Side-chain replacements in a minibinder against a peptidase C14 caspase domain-containing protein

The target is a peptidase C14 caspase domain-containing protein from Magnoliopsida.

Target sequence: MEEGKKRLATLVGCNYPGTPNELHGCINDVLTMRSVLVKRFGFNPNDITTLTDSEDSKVKPTGENIREALNEMVSKAEAGDVLFFHYSGHGTLIPASMLGHKHGYYEAIVPTDYNLMTDLDFRWLVNQLPTGTSFTFLSDSCHSGGLIDKEKEQIGPHHLPPSRSAPVRDSQQRFMPIQAILNHLAAASGLNSQEITYHLHQLFGDKAFFRFESKESFSALKPASPDVGILLSGCQSNETSADAFPDGDISKAFGAFSMTVKRVLASHAGPISNRELVIQTRGLLNEEAYAQHPCLYCSDQNADAPFLCQPLT

Starting minibinder: MDIIELKNKINFIKWLIFIGKPLAKHLKKKKASKRLKSYVEEAENVVKYAEYLIKQGDPDKADKLVNLFLQ

Predicted starting complex, target first:
């Protein structure tokens, strides 16, 4: 047994209970993945931090609590360690113009308090890891295809499965459409978008939209090591991720991507590469008539490496 | 008509309600607050009726209602 090799995980599931945009599958996704990590990948339960917004949870997945959990996990990391972050919840796109930038957008996850964490936050986080650490981010959220800024696209929009004519399964989007929301509220109120943004910051505080301390230096960040960050996203940046309901039963809801990843892993007794995992997941989602196309962003070497660094036998 | 697209439009209106309702209460400009409050109340009614129509097997009528509101 190799000394100092740890397997650490942070799992975040946001259902946003009691809100109009409540989801039902995100907590189940986290519990499912926790079981897979312990039973299949040798994670010690004490090394898995789980944040959910279930009513009885003591530590809610707020932006601050997620950042603290991730910072603690990263602070423990040493060369040879395997780190895993799972997010199930809403995704969003933040127009660069909201930050004073002229073009583009930032991808973000939506914590239970709407204090967003962006692709730049995740790039900064990954850059703090020691060389030789593995960090895998699995995101079951809409518009998650760029959540570790500046990772190489290995599987993206060019890898479409054959079209299907079958009806799409009953599902709900995991997406917060911030720009469209701002546009409609501005038109309805007679205020401009800048005025709306100002009032939202006053009402919800910095925690409500994002704690983005964006300096231009964050936007210029490069990967400190090309072999550290691995992003598996549930859909392309222009797609939606499904919150599915088996048999129409909300209590059994799951994220289509998360459940399908579990199914692919269950069909393989031994290691599977990150590339093959995403390819097979795309195949099963297409067979089940889901209109989402999981993506892989990482180095060439990591694309062919085993998922979660599972040892070859 | 695409039922998934209809449900996505309804979910978008739910976002408008979620953000717009507390915003309307927060605004100090009386005209803007009143306009936004009225908009949110209409949005709440549209969602309620659209979801009722879908349950009753008339998603085409629900789609027309939602599209009219979002115009």
């Amino acid at each position: 047994m190799e000394e100092g090799k740890k397997r650490l995980a942070t799992l975040v599931g946001c259902n946003y209970p009691g809100t109009p945009n409540e989801l039902h599958g995100c907590i189940n996704d986290v519990l499912t993945m926790r079981s897979v990590l312990v039973k299949r990948f040798g994670f010690n339960p004490n090394d898995i931090t789980t944040l959910t917004d279930s009513e009885d949870s003591k530590v809610k997945p707020t932006g601050e609590n997620i950042r603290e959990a991730l910072n603690e996990m990263v602070s423990k990391a040493e060369a040879g360690d395997v780190l895993f972050f799972h997010y199930s919840g809403h995704g969003t796109l933040i127009p660069a113009s909201m930050l004073g930038h002229k073009h583009g957008y930032y991808e973000a996850i939506v914590p239970t308090d709407y204090n967003l964490m962006t692709d730049l936050d995740f790039r900064w986080l990954v850059n703090q890891l020691p060389t030789g650490t593995s960090f895998t981010f699995l995101s079951d959220s809409c518009h998650s295809g760029g959540l570790i800024d500046k990772e190489k696209e290995q599987i993206g929009p060019h890898h479409l499965p054959p079209s299907r004519s079958a009806p799409v399964r009953d599902s709900q989007q995991r997406f917060m459409p911030i720009q469209a929301i701002l546009n409609h509220l501005a038109a309805a109120s007679g205020l401009n978008s800048q005025e709306i943004t100002y009032h939202l910051h006053q009402l919800f505080g910095d925690k409500a939209f994002f704690r983005f301390e964006s300096k231009e230096s964050f936007s210029a960040l490069k990967p400190a090591s090309p072999d550290v960050g691995i992003l598996l996203s549930g859909c392309q940046s222009n797609e939606t991720s499904a919150d599915a309901f088996p048999d129409g039963d909300i209590s059994k809801a799951f994220g289509a991507f998360s459940m399908t990843v579990k199914r692919v892993l269950a069909s393989h007794a031994g290691p599977i590469s990150n590339r093959e995992l995403v390819i097979q997941t795309r195949g099963l989602l297409n067979e089940e008539a889901y209109a989402q196309h999981p993506c892989l962003y990482c180095s060439d070497q990591n694309a062919d490496a085993p998922f979660l660094c599972q040892p070859l036998t | 008509m695409d039922i998934i697209e209809l449900k996505n439009k309804i979910n978008f209106i739910k976002w408008l309600i979620f953000i717009g309702k507390p915003l309307a209460k927060h605004l100090k400009k009386k005209k803007a607050s009143k306009r936004l409050k009225s908009y949110v109340e209409e949005a709440e009614n549209v969602v309620k009726y659209a979801e009722y129509l879908i349950k009753q097997g008339d998603p085409d009528k629900a789609d027309k209602l939602v599209n009219l509101f979002l115009q």

All structures here are computed models of the binder with its target, and all outcomes are predictions drawn from them rather than measurements.

The first mutant makes two replacements in the binder's first helix, I19Q and G20E. I19 rests against target I181, L185 and L200, while G20 only grazes target L185. Predicted binding is sharply reduced relative to the starting design, which is kept. The mutant cannot be placed on the target reliably, so its contacts are unknown. An amide and a carboxylate are probably costly to bury among hydrocarbon side chains that offer no hydrogen bonds.

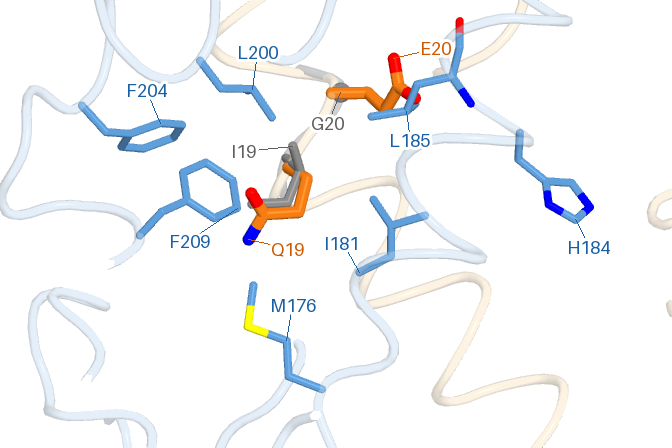
I19Q and G20E overlaid on the starting pose near target I181, L185 and L200, with old side chains gray, new ones orange and target residues blue. Dashes in these pictures mark polar contacts in a single prediction; the text counts only contacts that most of the models share.

The next mutant combines F12L and H26N in the same helix. F12 lies against target P177, A180, I181 and H184, and H26 against target H199, Q202 and L203. This pair comes out ahead in the prediction, and both replacements enter the best design so far. L12 keeps the phenylalanine's partners except H184, and N26 keeps only L203. Elsewhere, binder N11 gains hydrogen bonds to target Q173 and the backbone of target F175, and binder F18 reaches target F209. Smaller side chains may let the helix settle more comfortably, though neither replacement can be credited alone.

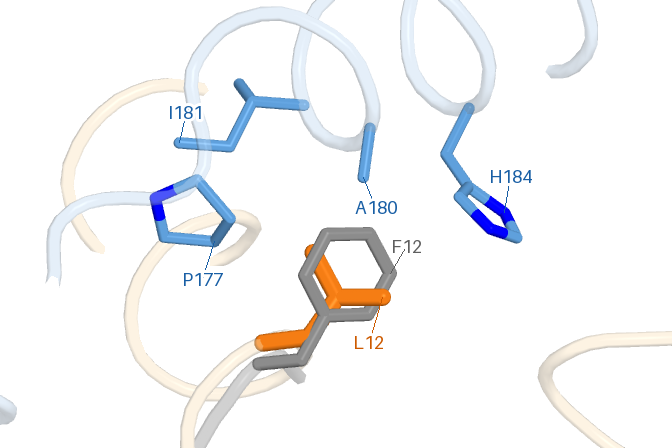
F12L beside target P177, A180, I181 and H184.

On this new background, F18E is paired with L27S. F18, in the first helix, touches target T19, P20, Y114 and F209, and L27, in the following loop, touches target L191 and H199. The result is a large predicted loss, and neither replacement is kept. No dependable bound arrangement emerges. The likely cost is that two separate nonpolar contacts are handed to side chains that prefer water.

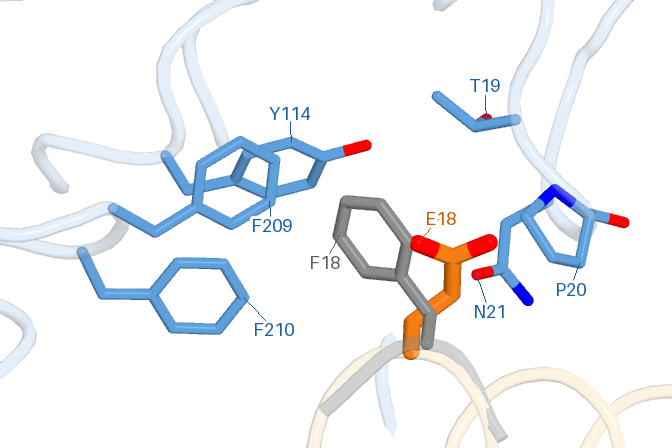
F18E superimposed on the earlier pose, near target T19, P20, Y114 and F209.

In the binder's second helix, R35E comes with L36I. R35 hydrogen-bonds to the backbone of target A187 and A188, while L36 sits at the fringe of target L185, A188 and S189. The mutant falls far behind the best design so far in the prediction, and its position on the target is uncertain. Backbone carbonyls at the end of a target helix suit a positive hydrogen-bond donor, so glutamate is plausibly repelled there. Isoleucine, branched close to the backbone, may also fit the binder helix less well.

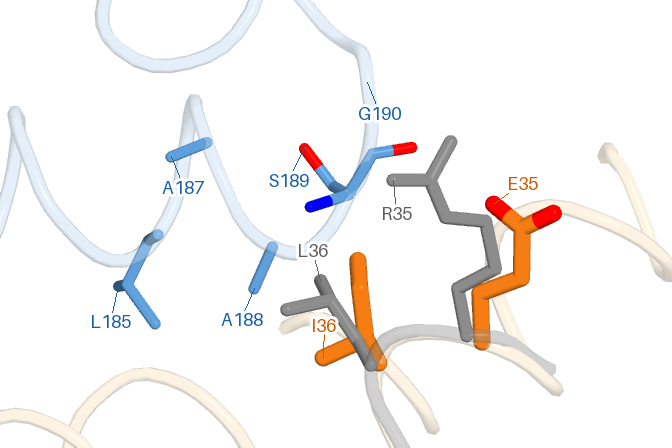
R35E and L36I overlaid on the earlier pose beside target A187, A188 and S189.

I4T and L23Q alter opposite ends of the first helix, where I4 meets target V168 and L23 meets target H199 and L203. Predicted binding is greatly reduced, and the pair is dropped. The modeled complex is too uncertain to supply new contacts. Both replacements add polarity where an aliphatic side chain lay on the target, which could loosen the helix at either end.

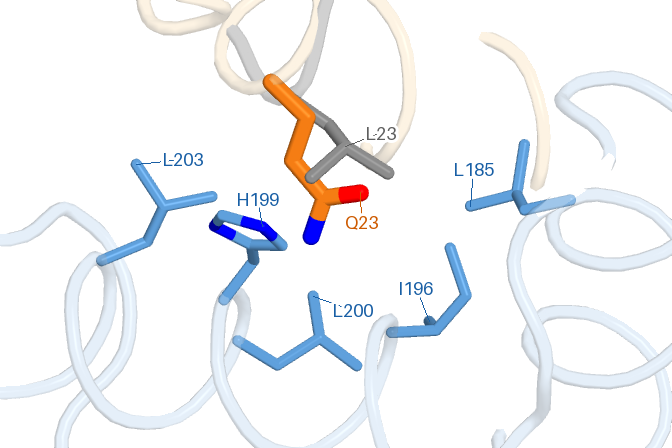
L23Q placed on the earlier pose among target I196, H199, L200 and L203.

Another mutant joins K14Q to R35Y. K14 leans on target P20, and R35 holds the backbone of target A187 and A188. This too is a large predicted loss against the best design so far, with no trustworthy placement. Tyrosine lacks arginine's charge and flexible reach, which may matter at the end of the target helix, although shortening binder residue 14 could contribute.

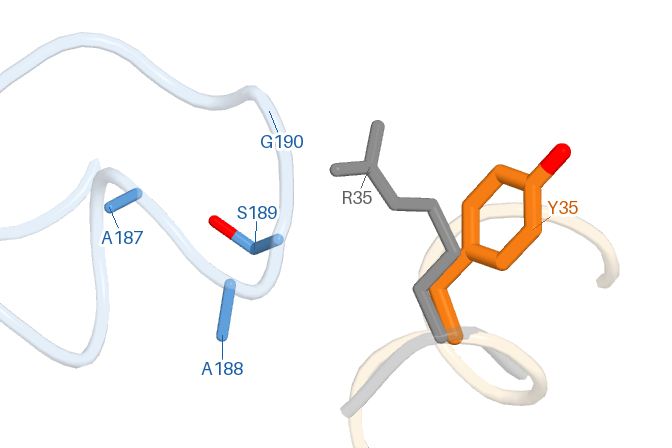
R35Y set onto the earlier pose near target A187, A188, S189 and G190.

N8K and L12W lie one helical turn apart. N8 makes only glancing contact with target Q173, and L12 sits against target P177, A180 and I181. In the prediction the mutant comes out far behind, so it is set aside. Its binding geometry is unresolved. Tryptophan may be too bulky at position 12, but its effect cannot be separated from that of the added lysine.

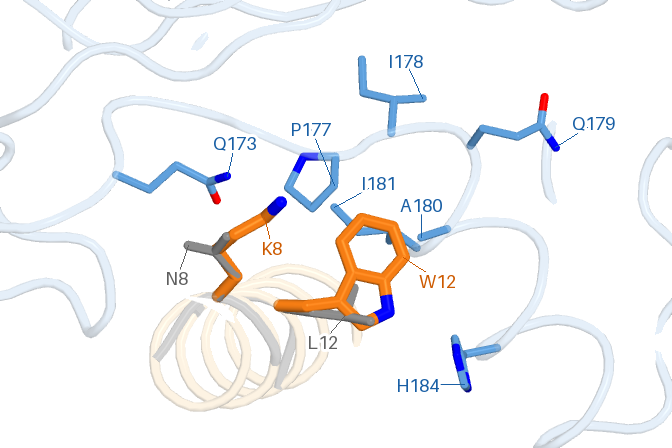
L12W and N8K overlaid on the earlier pose, with target Q173, P177, A180 and I181.

Next come L27G and L36F. L27 covers target L191 and H199, whereas L36 just brushes target L185, A188 and S189. Predicted binding is much lower than for the best design so far, and the model settles on no convincing complex. Glycine removes the loop's nonpolar side chain and adds flexibility, while phenylalanine may crowd the space beside the second helix. Either could account for the loss.

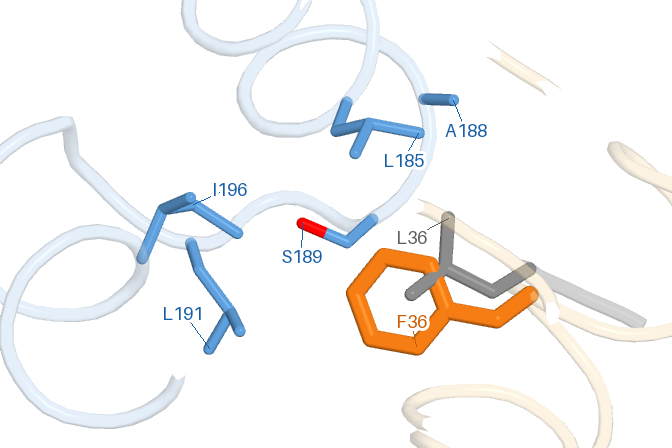
L36F superimposed on the earlier pose near target L185, A188 and S189.

W15L and F18H change two aromatic residues on the first helix. W15 nestles among target N21, H90, Y114, M176, P177 and I181 and hydrogen-bonds to the backbone of target F175. F18 meets target T19, P20, Y114 and F209. A large predicted loss follows, and both original residues stay. New contacts cannot be assigned with confidence. Leucine has neither the broad ring nor the NH donor of tryptophan, and histidine is more polar than phenylalanine, so the pair probably weakens the center of the interface.

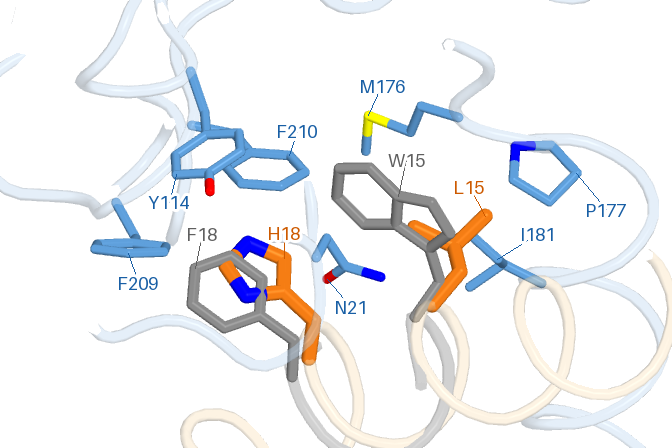
W15L and F18H placed on the earlier pose among target N21, Y114, M176 and P177.

I3Q and I19W replace two isoleucines in the first helix. I3 touches target V168, and I19 now lies against target I181, L185 and F210. Predicted binding is improved, making this mutant the best design so far, with both replacements carried forward. Q3 has no persistent target contact, while W19 spans target Y114, M176, I181, L200 and F204. Binder N11 trades its hydrogen bonds with target Q173 and F175 for a backbone hydrogen bond to target N21, and binder L12 loses target I181. The large ring plausibly fills a hydrophobic hollow more fully than isoleucine does, though I19W is not tested apart from I3Q.

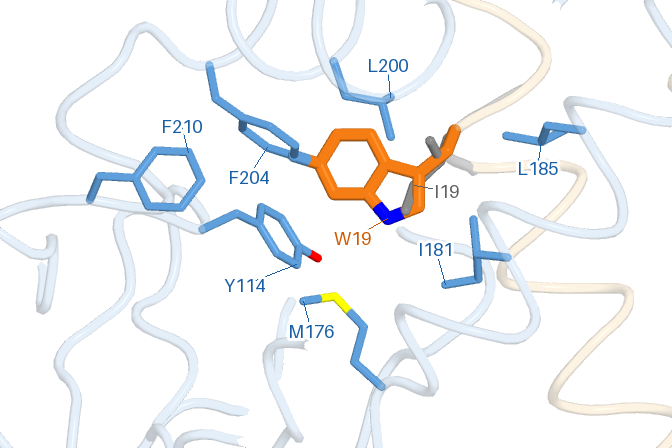
I19W among target Y114, M176, I181, L200 and F204.

The updated design then receives N8S and L12W. N8 is only just in reach of target Q173, and L12 rests on target A180. The mutant comes out far behind in the prediction and is discarded. Yet S8 hydrogen-bonds to target Q173, W12 touches target P177, A180, I181 and H184, and binder P22 gains target F204. Farther away, binder L23, R35 and L70 lose their packing against target L185, S189 and H184, respectively. Bulk at position 12 may disturb the fit elsewhere, but the contacts do not clearly explain so large a loss.

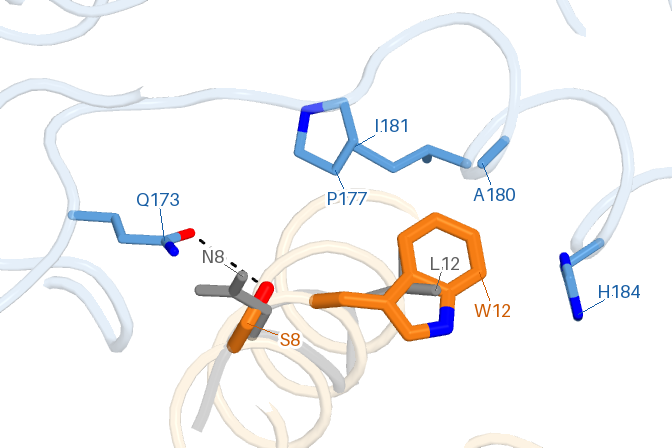
L12W and N8S beside target Q173, P177, A180, I181 and H184.

W15F is tried with N26V. W15 occupies its site among target N21, H90, Y114, M176, P177 and I181, both touching and hydrogen-bonding to target F175. N26 scarcely reaches target L203. Predicted binding is strongly reduced, and the best design so far stands. The binder shifts in the model, putting F15 against target D121, W124 and F218, and V26 against target S75. Binder W19 loses target M176 and picks up target F209. Phenylalanine cannot donate tryptophan's hydrogen bond, which may help fix the helix in place, though the valine could share responsibility.

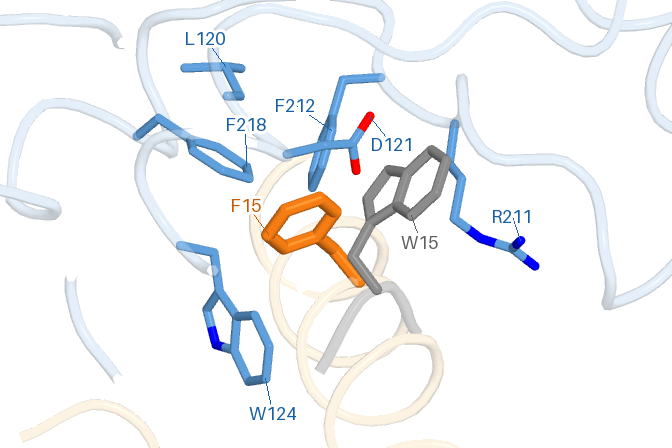
W15F near target D121, W124 and F218, with the earlier binder overlaid on the mutant's pose.

L27I and L36M exchange two leucines for other nonpolar residues. L27 contacts target L191 and H199, and L36 now contacts target S189. The predicted loss is large, so the leucines remain. The modeled binder adopts a different position, with I27 against target S75 and M36 skimming target Q128. Side-chain shape may matter here as well as hydrophobicity, but the contacts do not reveal why such mild replacements move the binder.

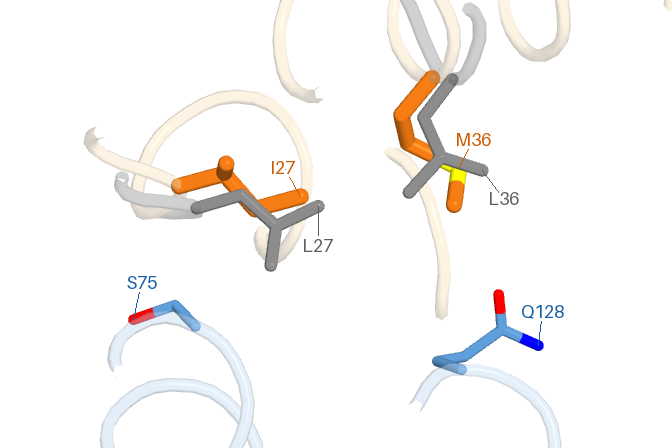
L27I and L36M with target S75 and Q128, the earlier binder superimposed on the mutant's pose.

N8E and L36K introduce a charge into each of the first two helices. N8 lightly touches target Q173, and L36 lies against target S189. The prediction puts this mutant far behind the best design so far, without a reliable bound structure. Lysine may be poorly solvated in the space that leucine occupies, while the glutamate's share is unclear.

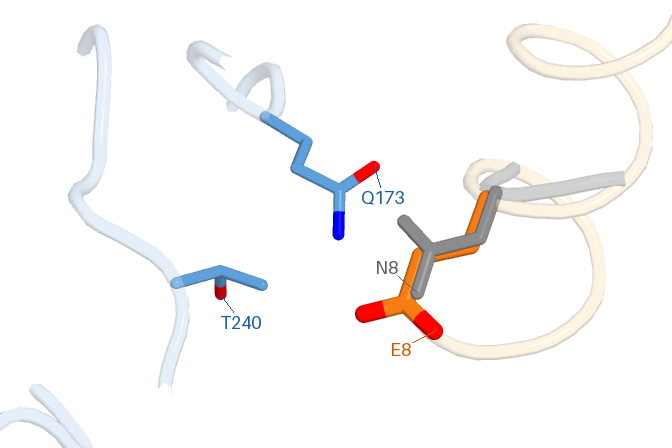
N8E overlaid on the earlier pose near target Q173 and T240.

I4N and N11K both fall in the first helix. I4 sits against target V168, and N11 makes a backbone hydrogen bond to target N21. Predicted binding is reduced by a wide margin, and neither replacement is adopted. N4 only grazes target V168, and K11 brushes target N21, E22 and Q172 without that hydrogen bond. Weakening a nonpolar contact while losing a polar one probably explains the result.

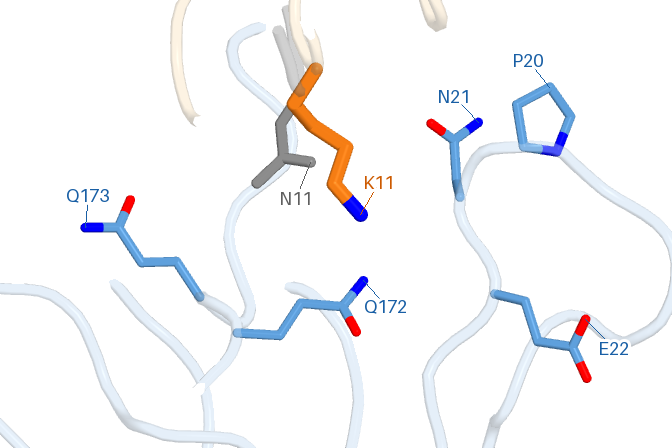
N11K beside target N21, E22 and Q172.

The best design overall carries I3Q, F12L, I19W and H26N. It comes out ahead of the starting design in the prediction, and its interface is modeled with confidence.

Final minibinder: MDQIELKNKINLIKWLIFWGKPLAKNLKKKKASKRLKSYVEEAENVVKYAEYLIKQGDPDKADKLVNLFLQ

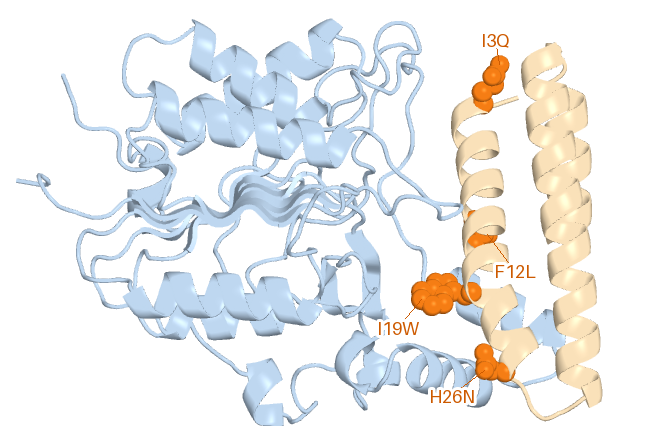
The whole final complex, with the target pale blue, the binder pale orange and side chains that differ from the start as orange spheres.

Against this target, the predictions favor a first helix with an aromatic, hydrophobic center. Binder W15 combines broad packing with a hydrogen bond to the target F175 backbone, and binder F18 covers target T19, P20 and Y114. Binder position 19 suits a large nonpolar ring reaching target L200 and F204, flanked by binder L16 and L23. Smaller side chains, leucine and asparagine, are favored as a pair at binder positions 12 and 26.

Around that center, the favored design keeps binder I4 on target V168, binder K7 in a salt bridge with target D170, and binder N11 at target N21. It also keeps binder L27 on target L191 and H199, binder L36 by target S189, and binder R35 donating hydrogen bonds to the backbone of target A187 and A188.

The predictions disfavor polar or charged replacements at the central nonpolar contacts, smaller residues at binder position 15, tryptophan at 12, and replacing binder L27, R35 or L36. Because every mutant changes two residues, these preferences are firmer for the pairs than for any single position.